# Mutating a minibinder against a HicA family toxin

The target is the type II toxin-antitoxin system HicA family toxin from Rubrivivax gelatinosus.

Target sequence: MSRHHTTLIRALFHDPPPHNLHWRDVEALLRHVGTSIEPISGARLRVTLNRAEDILHRPHGDEVDSQSVLHVRAFLGRAGVTPAAFEGTGDAAG

Starting binder: QSRAEQEVEREFLREFGEENLYAFDAVYLVVRRRARRRGGDEDDERALLEELRRLNPRLVRRALELFAAQGVLTREQAEEIFRRALRAQ

Structure prediction before any mutation:
Amino acid sequence: MSRHHTTLIRALFHDPPPHNLHWRDVEALLRHVGTSIEPISGARLRVTLNRAEDILHRPHGDEVDSQSVLHVRAFLGRAGVTPAAFEGTGDAAG
Amino acid sequence: QSRAEQEVEREFLREFGEENLYAFDAVYLVVRRRARRRGGDEDDERALLEELRRLNPRLVRRALELFAAQGVLTREQAEEIFRRALRAQ
């Protein structure tokens, strides 16, 4: 996992949600972690990762608003992609 | 997305407007989950049903009726989904 993507995951899960994220970076992260992305209509994208499925909306101006951050966060959380999953050797603590 | 599913979306949006697209999408995700017939997806389906419970039940019912009218669901499947969505607070 690259430092860029790990940093972005932490940003997506930050409270309060950031206002300076761009959709291009979020989409690249989704693809990097293995998300299947299927366009439906307009700005809507059906995303599938592991057993989680959702419909996300590409923002008009490439800037991701707080509600969209929370939506992506919720999807990633259901898919098991959280900052805790990448924190050091936490998977070895089993 | 099938032609039938696209027609349901078009009819729903014509009736309720684009501001209610979230309700259509929430129902559509449940419908797709049922069509996949994969075991072990119960946690994700439960989360999707929880989202339906937070929506205006008239929108949810109408979307399910439209999916049934287009043959994407049976009437029994639509009734079961609605009953599960209505069941919780």

All structures and effects on binding here are computed from predictions of the interface, not measured.

## The binder's loop and second helix

Step 1. Asp41→Gln is worth a look, because it is predicted to impair binding. Binder Asp41 only grazes target Arg51 from a loop, yet with Gln the binder cannot be placed reliably. Losing a negative charge near that arginine may be the cause. The starting binder remains the parent sequence, meaning the best design so far.

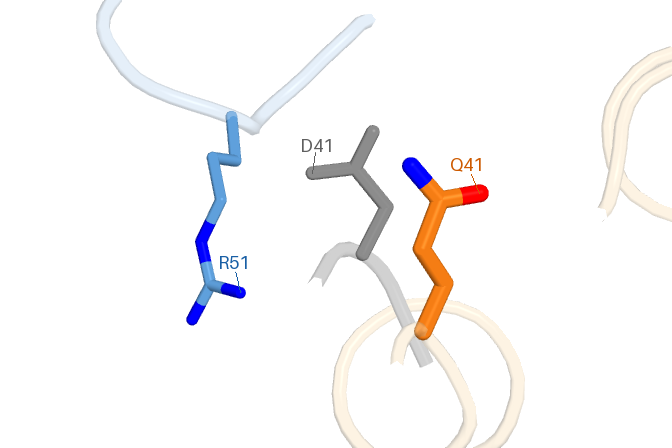
Asp41→Gln beside target Arg51, with the old side chain gray, the new one orange and target residues blue. Throughout, dashed lines are the polar contacts of just the one model drawn; the description keeps to bonds found in a majority of the models.

Step 2. If I had to sum up the prediction for Tyr22→Trp, it'd be "far better". Tyr22, on binder helix 2, has no stable contact, whereas Trp lies against target Leu56, His57 and His71 and hydrogen-bonds to His57. The larger ring probably reaches a surface that tyrosine cannot cover. Although binder Arg33 loses its hydrogen bond to the backbone of target Arg51, Trp22 is carried forward.

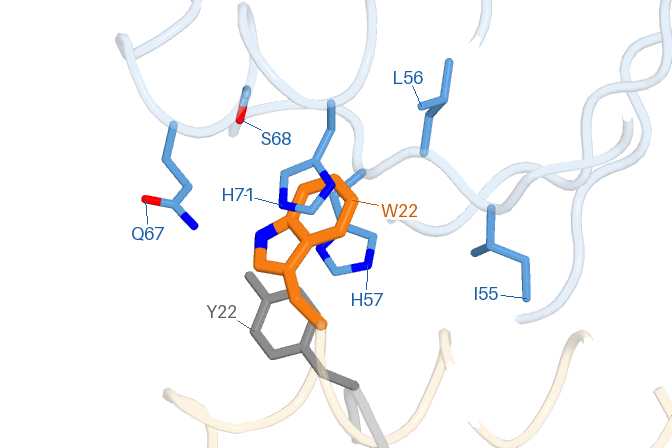
Tyr22→Trp with target Ile55, Leu56, His57, Gln67, Ser68 and His71.

## The first two helices and the target's strands

Step 3. Relative to the parent sequence, Glu11→Arg leaves the predicted association about the same. Neither side chain at this helix 1 position engages the target, which probably explains why a charge reversal is tolerated. It is not kept.

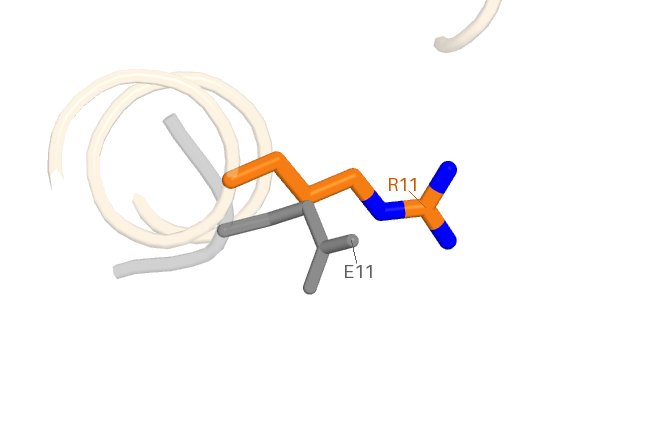
Glu11→Arg, with no target residue close enough to draw.

Step 4. Phe24→Tyr with Arg32→Lys impairs modelled binding. Either ring at binder position 24 just brushes target Arg44. Binder Arg32 forms a salt bridge with target Glu53 and rests against target Arg46 despite their like charges, while the shorter Lys holds neither contact. I suspect the lost bridge, though the pair does not isolate it. Both mutations are dropped.

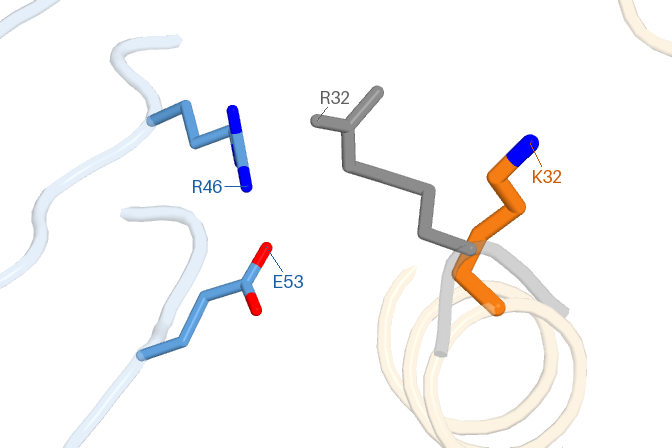
Arg32→Lys with target Arg46 and Glu53.

Step 5. For Leu13→Ile, the prediction in a word is "worse". Neither residue has a lasting target contact from helix 1, but binder Asp41 and Asp44 lose their packing against target Arg51 and Ala52, respectively. A beta-branched side chain might disturb the helix and shift the binder, though the contacts give no direct explanation. Leu13 stays.

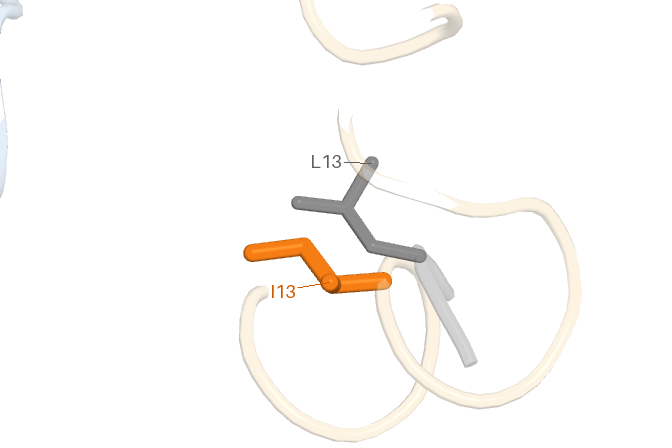
Leu13→Ile, with no target residue near enough to show.

Step 6. Compared with the parent sequence, Phe24→Tyr with Arg75→Glu weakens the predicted association. Binder position 24 still only skims target Arg44, and position 75, on helix 5, engages nothing on the target before or after. Binder Asp44 comes away from target Ala52, for no obvious local reason. The pair is discarded.

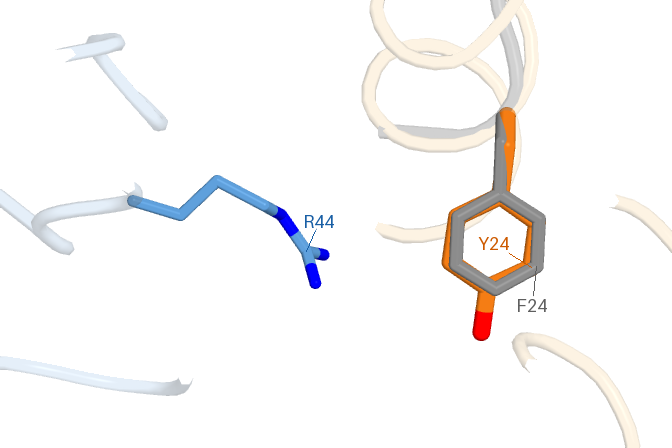
Phe24→Tyr beside target Arg44.

Step 7. Phe24→Tyr with Val30→Ala deserves a look, because it improves computed binding. This time Tyr24 settles against target Arg44, as do binder Glu9 and Asp25, and binder Gln1 hydrogen-bonds to the same arginine. Binder Trp22 gives up its hydrogen bond to target His57.

Position 30 has no stable target contact as Val or Ala, but the small, helix-friendly alanine may let helix 2 sit differently. Tyr24 also appears in the two earlier losing pairs, and Ala30 is never tested alone, so neither gets sole credit. Both join the parent sequence.

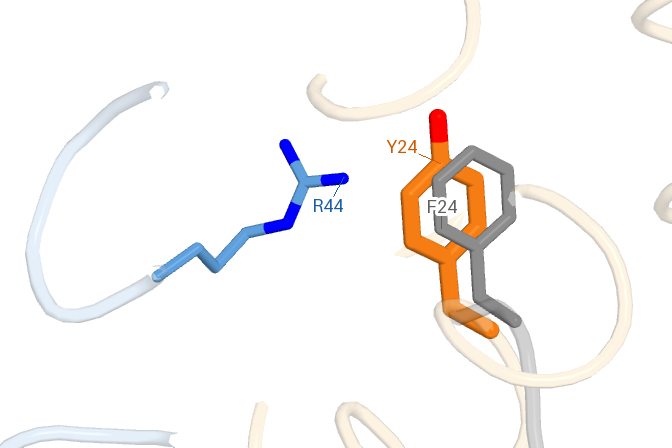
Phe24→Tyr and target Arg44.

Step 8. My summary of Glu9→Lys is "predicted to be far worse". From helix 1, Glu9 hydrogen-bonds to target Ser41 and both packs and forms a salt bridge with target Arg44. With Lys, no dependable binding arrangement emerges. A positive charge facing that arginine plausibly turns attraction into repulsion, and Glu9 is retained.

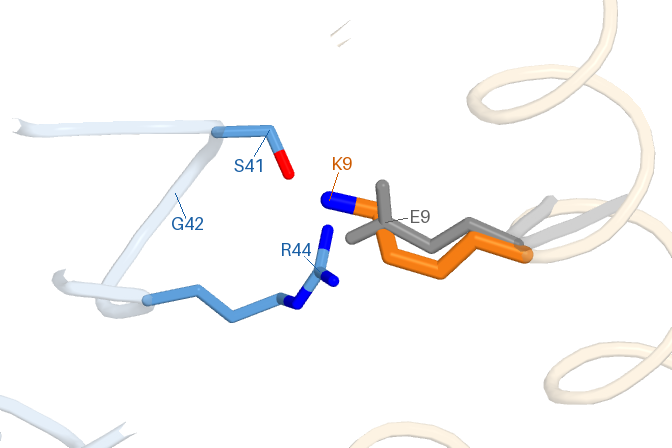
Glu9→Lys laid onto the parent's pose, with target Ser41, Gly42 and Arg44.

Step 9. Relative to the parent sequence, Trp22→Leu greatly weakens the modelled association. Trp22 by now spans target Leu56, His57, Gln67, Ser68 and His71, reaching from a strand to a helix, while the Leu variant has no convincing placement. Since Tyr also does much worse than Trp, this patch seems to need the broad indole ring rather than just any hydrophobic or aromatic group. Trp22 stays.

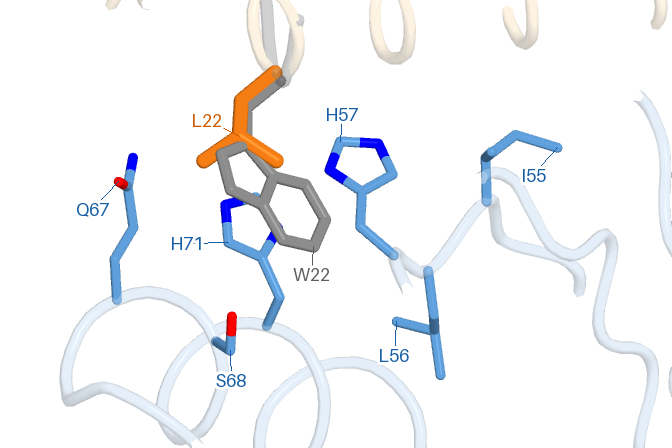
Trp22→Leu overlaid on the parent's pose, with target Ile55, Leu56, His57, Gln67, Ser68 and His71.

## Around target Glu53 and Arg78

Step 10. Asp43→Asn merits attention, because it is expected to improve binding. Asp43, on binder helix 3, has no consistent target contact, and Asn only grazes target Arg78. So light a touch hardly explains the gain. Removing a charge from this very acidic stretch of the binder may ease internal repulsion. Asn43 is carried forward.

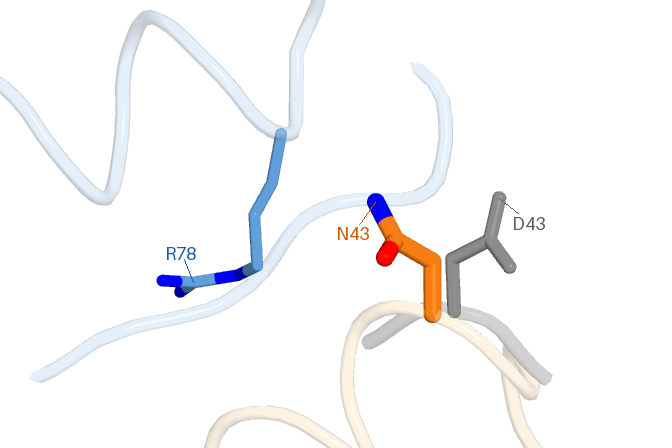
Asp43→Asn near target Arg78.

Step 11. Gln1→Asn with Asp44→Lys is, in short, far worse in the prediction, and the binder's placement becomes uncertain. Gln1 has no stable target contact in the current parent sequence. Binder Asp44, however, sits against target Ala52 and Arg78, forms a salt bridge with that arginine and hydrogen-bonds to the backbone of target Glu53. Reversing its charge is the likelier culprit, though not an isolated one. Neither mutation is kept.

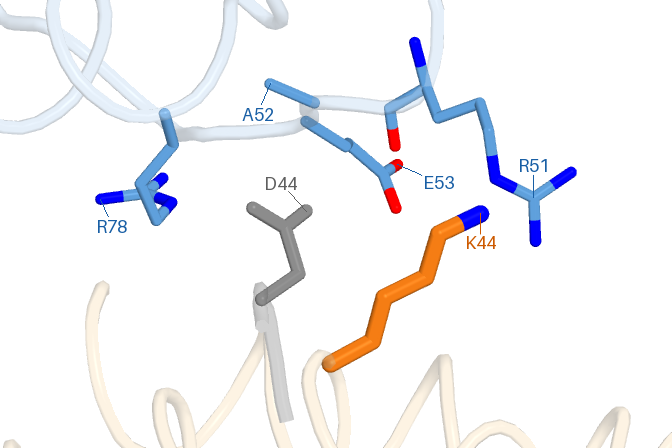
Asp44→Lys laid onto the parent's pose, with target Arg51, Ala52, Glu53 and Arg78.

Step 12. Against the parent sequence, Ala47→Leu with Glu51→Ala sharply weakens the computed association. On helix 3, Leu47 packs against target Arg78, which Ala47 hardly reaches, but Ala51 cannot make Glu51's hydrogen bond to target His71.

Farther away, binder Glu9 loses its hydrogen bond to target Ser41, and both it and binder Tyr24 stop packing against target Arg44. The new packing and a restored bond from binder Trp22 to target His57 apparently cannot compensate. The pair is dropped.

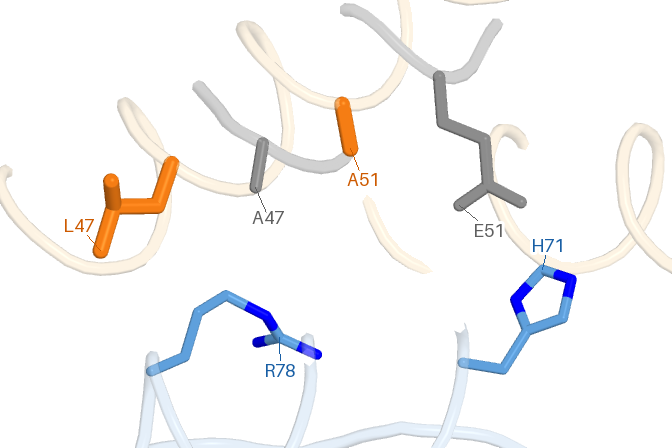
Ala47→Leu and Glu51→Ala with target His71 and Arg78.

Step 13. Leu29→Val is worth examining, because it is predicted to impair binding. Both side chains lie on target Asp54 and Ile55, so the visible differences are elsewhere. Binder Glu9 loses its hydrogen bond to target Ser41 and its packing with target Arg44. Binder Trp22 trades contact with target Gln67 for the bond to His57, and binder Leu48 meets target Arg78. The shorter, beta-branched Val may reseat helix 2 less favorably. Leu29 remains.

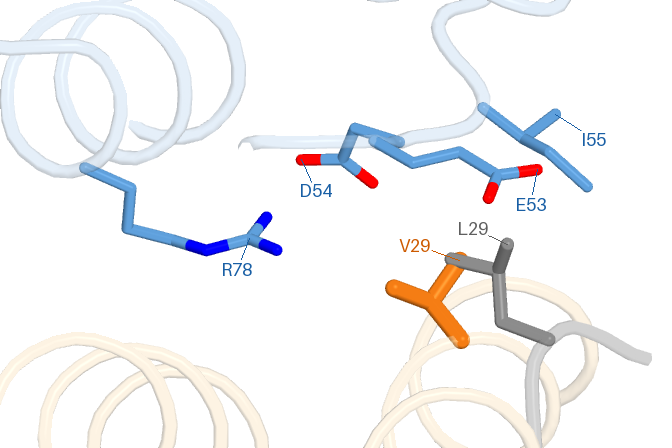
Leu29→Val with target Glu53, Asp54, Ile55 and Arg78.

Step 14. If I had to sum up Asp41→Lys with Asp44→Ile, it'd be "far worse", with no reliable complex predicted. In the parent sequence, binder Asp41 now packs and pairs its charge with target Arg51, while binder Asp44 holds target Arg78 and the Glu53 backbone. Lys would bring a like charge to the first site, and Ile offers no polar group to the second. Either could be responsible, and both aspartates stay.

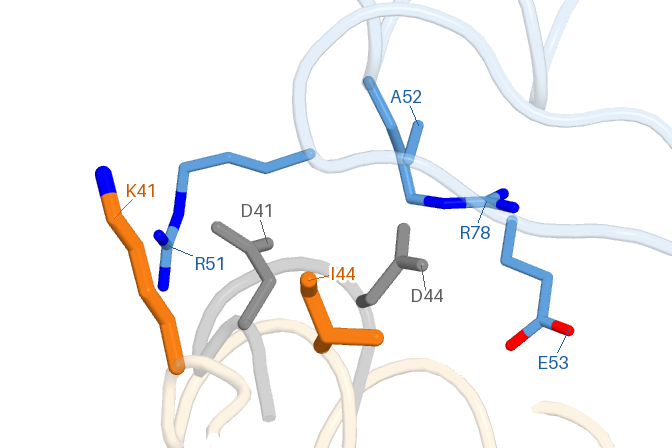
Asp41→Lys and Asp44→Ile overlaid on the parent's pose, with target Arg51, Ala52, Glu53 and Arg78.

Step 15. Relative to the parent sequence, Arg36→Met greatly weakens the predicted association. Arg36 reaches from the binder's loop to form a salt bridge with target Glu53, and the Met variant finds no trustworthy position on the target. Met is long but neutral, so the charge seems to matter even though binder Arg32 and Arg33 engage the same glutamate. Arg36 is retained.

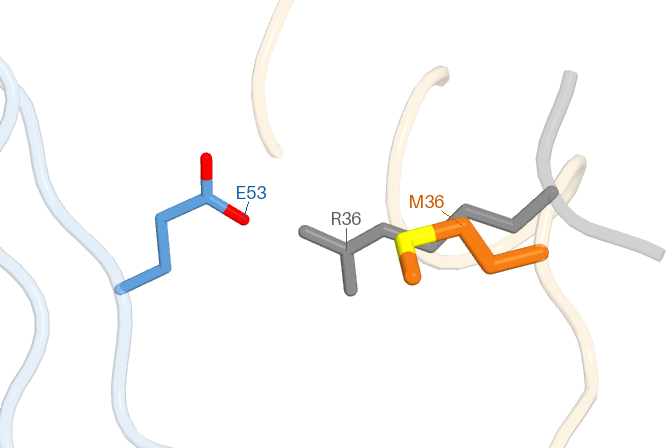
Arg36→Met beside target Glu53.

Step 16. Leu29→Lys with Asp44→Thr is worth a look, because it severely impairs modelled binding. Lys29 keeps contact with target Ile55 and gains a salt bridge with target Asp54, and binder Trp22 regains its bond to target His57.

Thr44, however, keeps none of the aspartate's contacts. Binder Arg33 also lets go of target Glu53, and binder Tyr24 stops packing against target Arg44. Every variant that replaces Asp44 fares far worse, which points to that residue, although each carries a second mutation. This pair is discarded too.

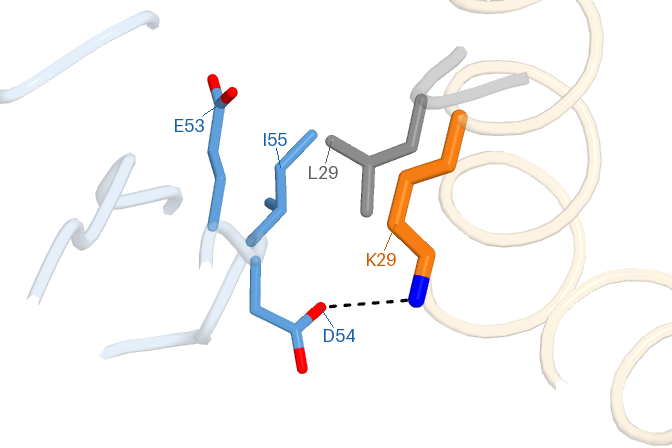
Leu29→Lys with target Glu53, Asp54 and Ile55.

## The whole interface

The best design is the one from step 10, carrying Tyr22→Trp, Phe24→Tyr, Val30→Ala and Asp43→Asn. It is predicted to bind far better than the start, with a confidently modelled interface.

Final binder: QSRAEQEVEREFLREFGEENLWAYDAVYLAVRRRARRRGGDENDERALLEELRRLNPRLVRRALELFAAQGVLTREQAEEIFRRALRAQ

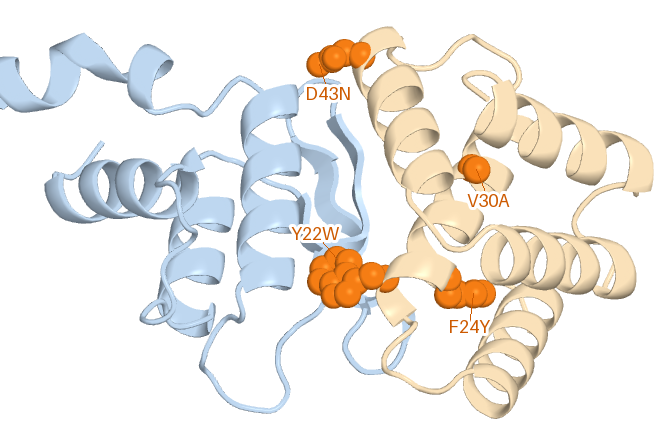
The final complex, with the target pale blue, the binder pale orange and side chains that differ from the start as orange spheres.

The predictions favor a binder helix laid against the target's strands. Trp22 covers the patch around target His57 and His71, while binder Tyr28 and Leu29 rest on target Ile55. Target Arg44 is met by the binder's acidic Glu9 and Asp25, with Leu21 and Tyr24 packed alongside.

Elsewhere they favor complementary polar groups: binder Arg32, Arg33 and Arg36 around target Glu53, binder Asp41 and Asp44 facing target Arg51 and Arg78, and binder Glu51 hydrogen-bonding to target His71.

They argue against smaller side chains at binder position 22, beta-branched replacements for Leu13 or Leu29, a neutral residue at 36, and lysines in place of the acids facing target arginines. In these models, adding a contact is a poor trade when established ones are lost with it.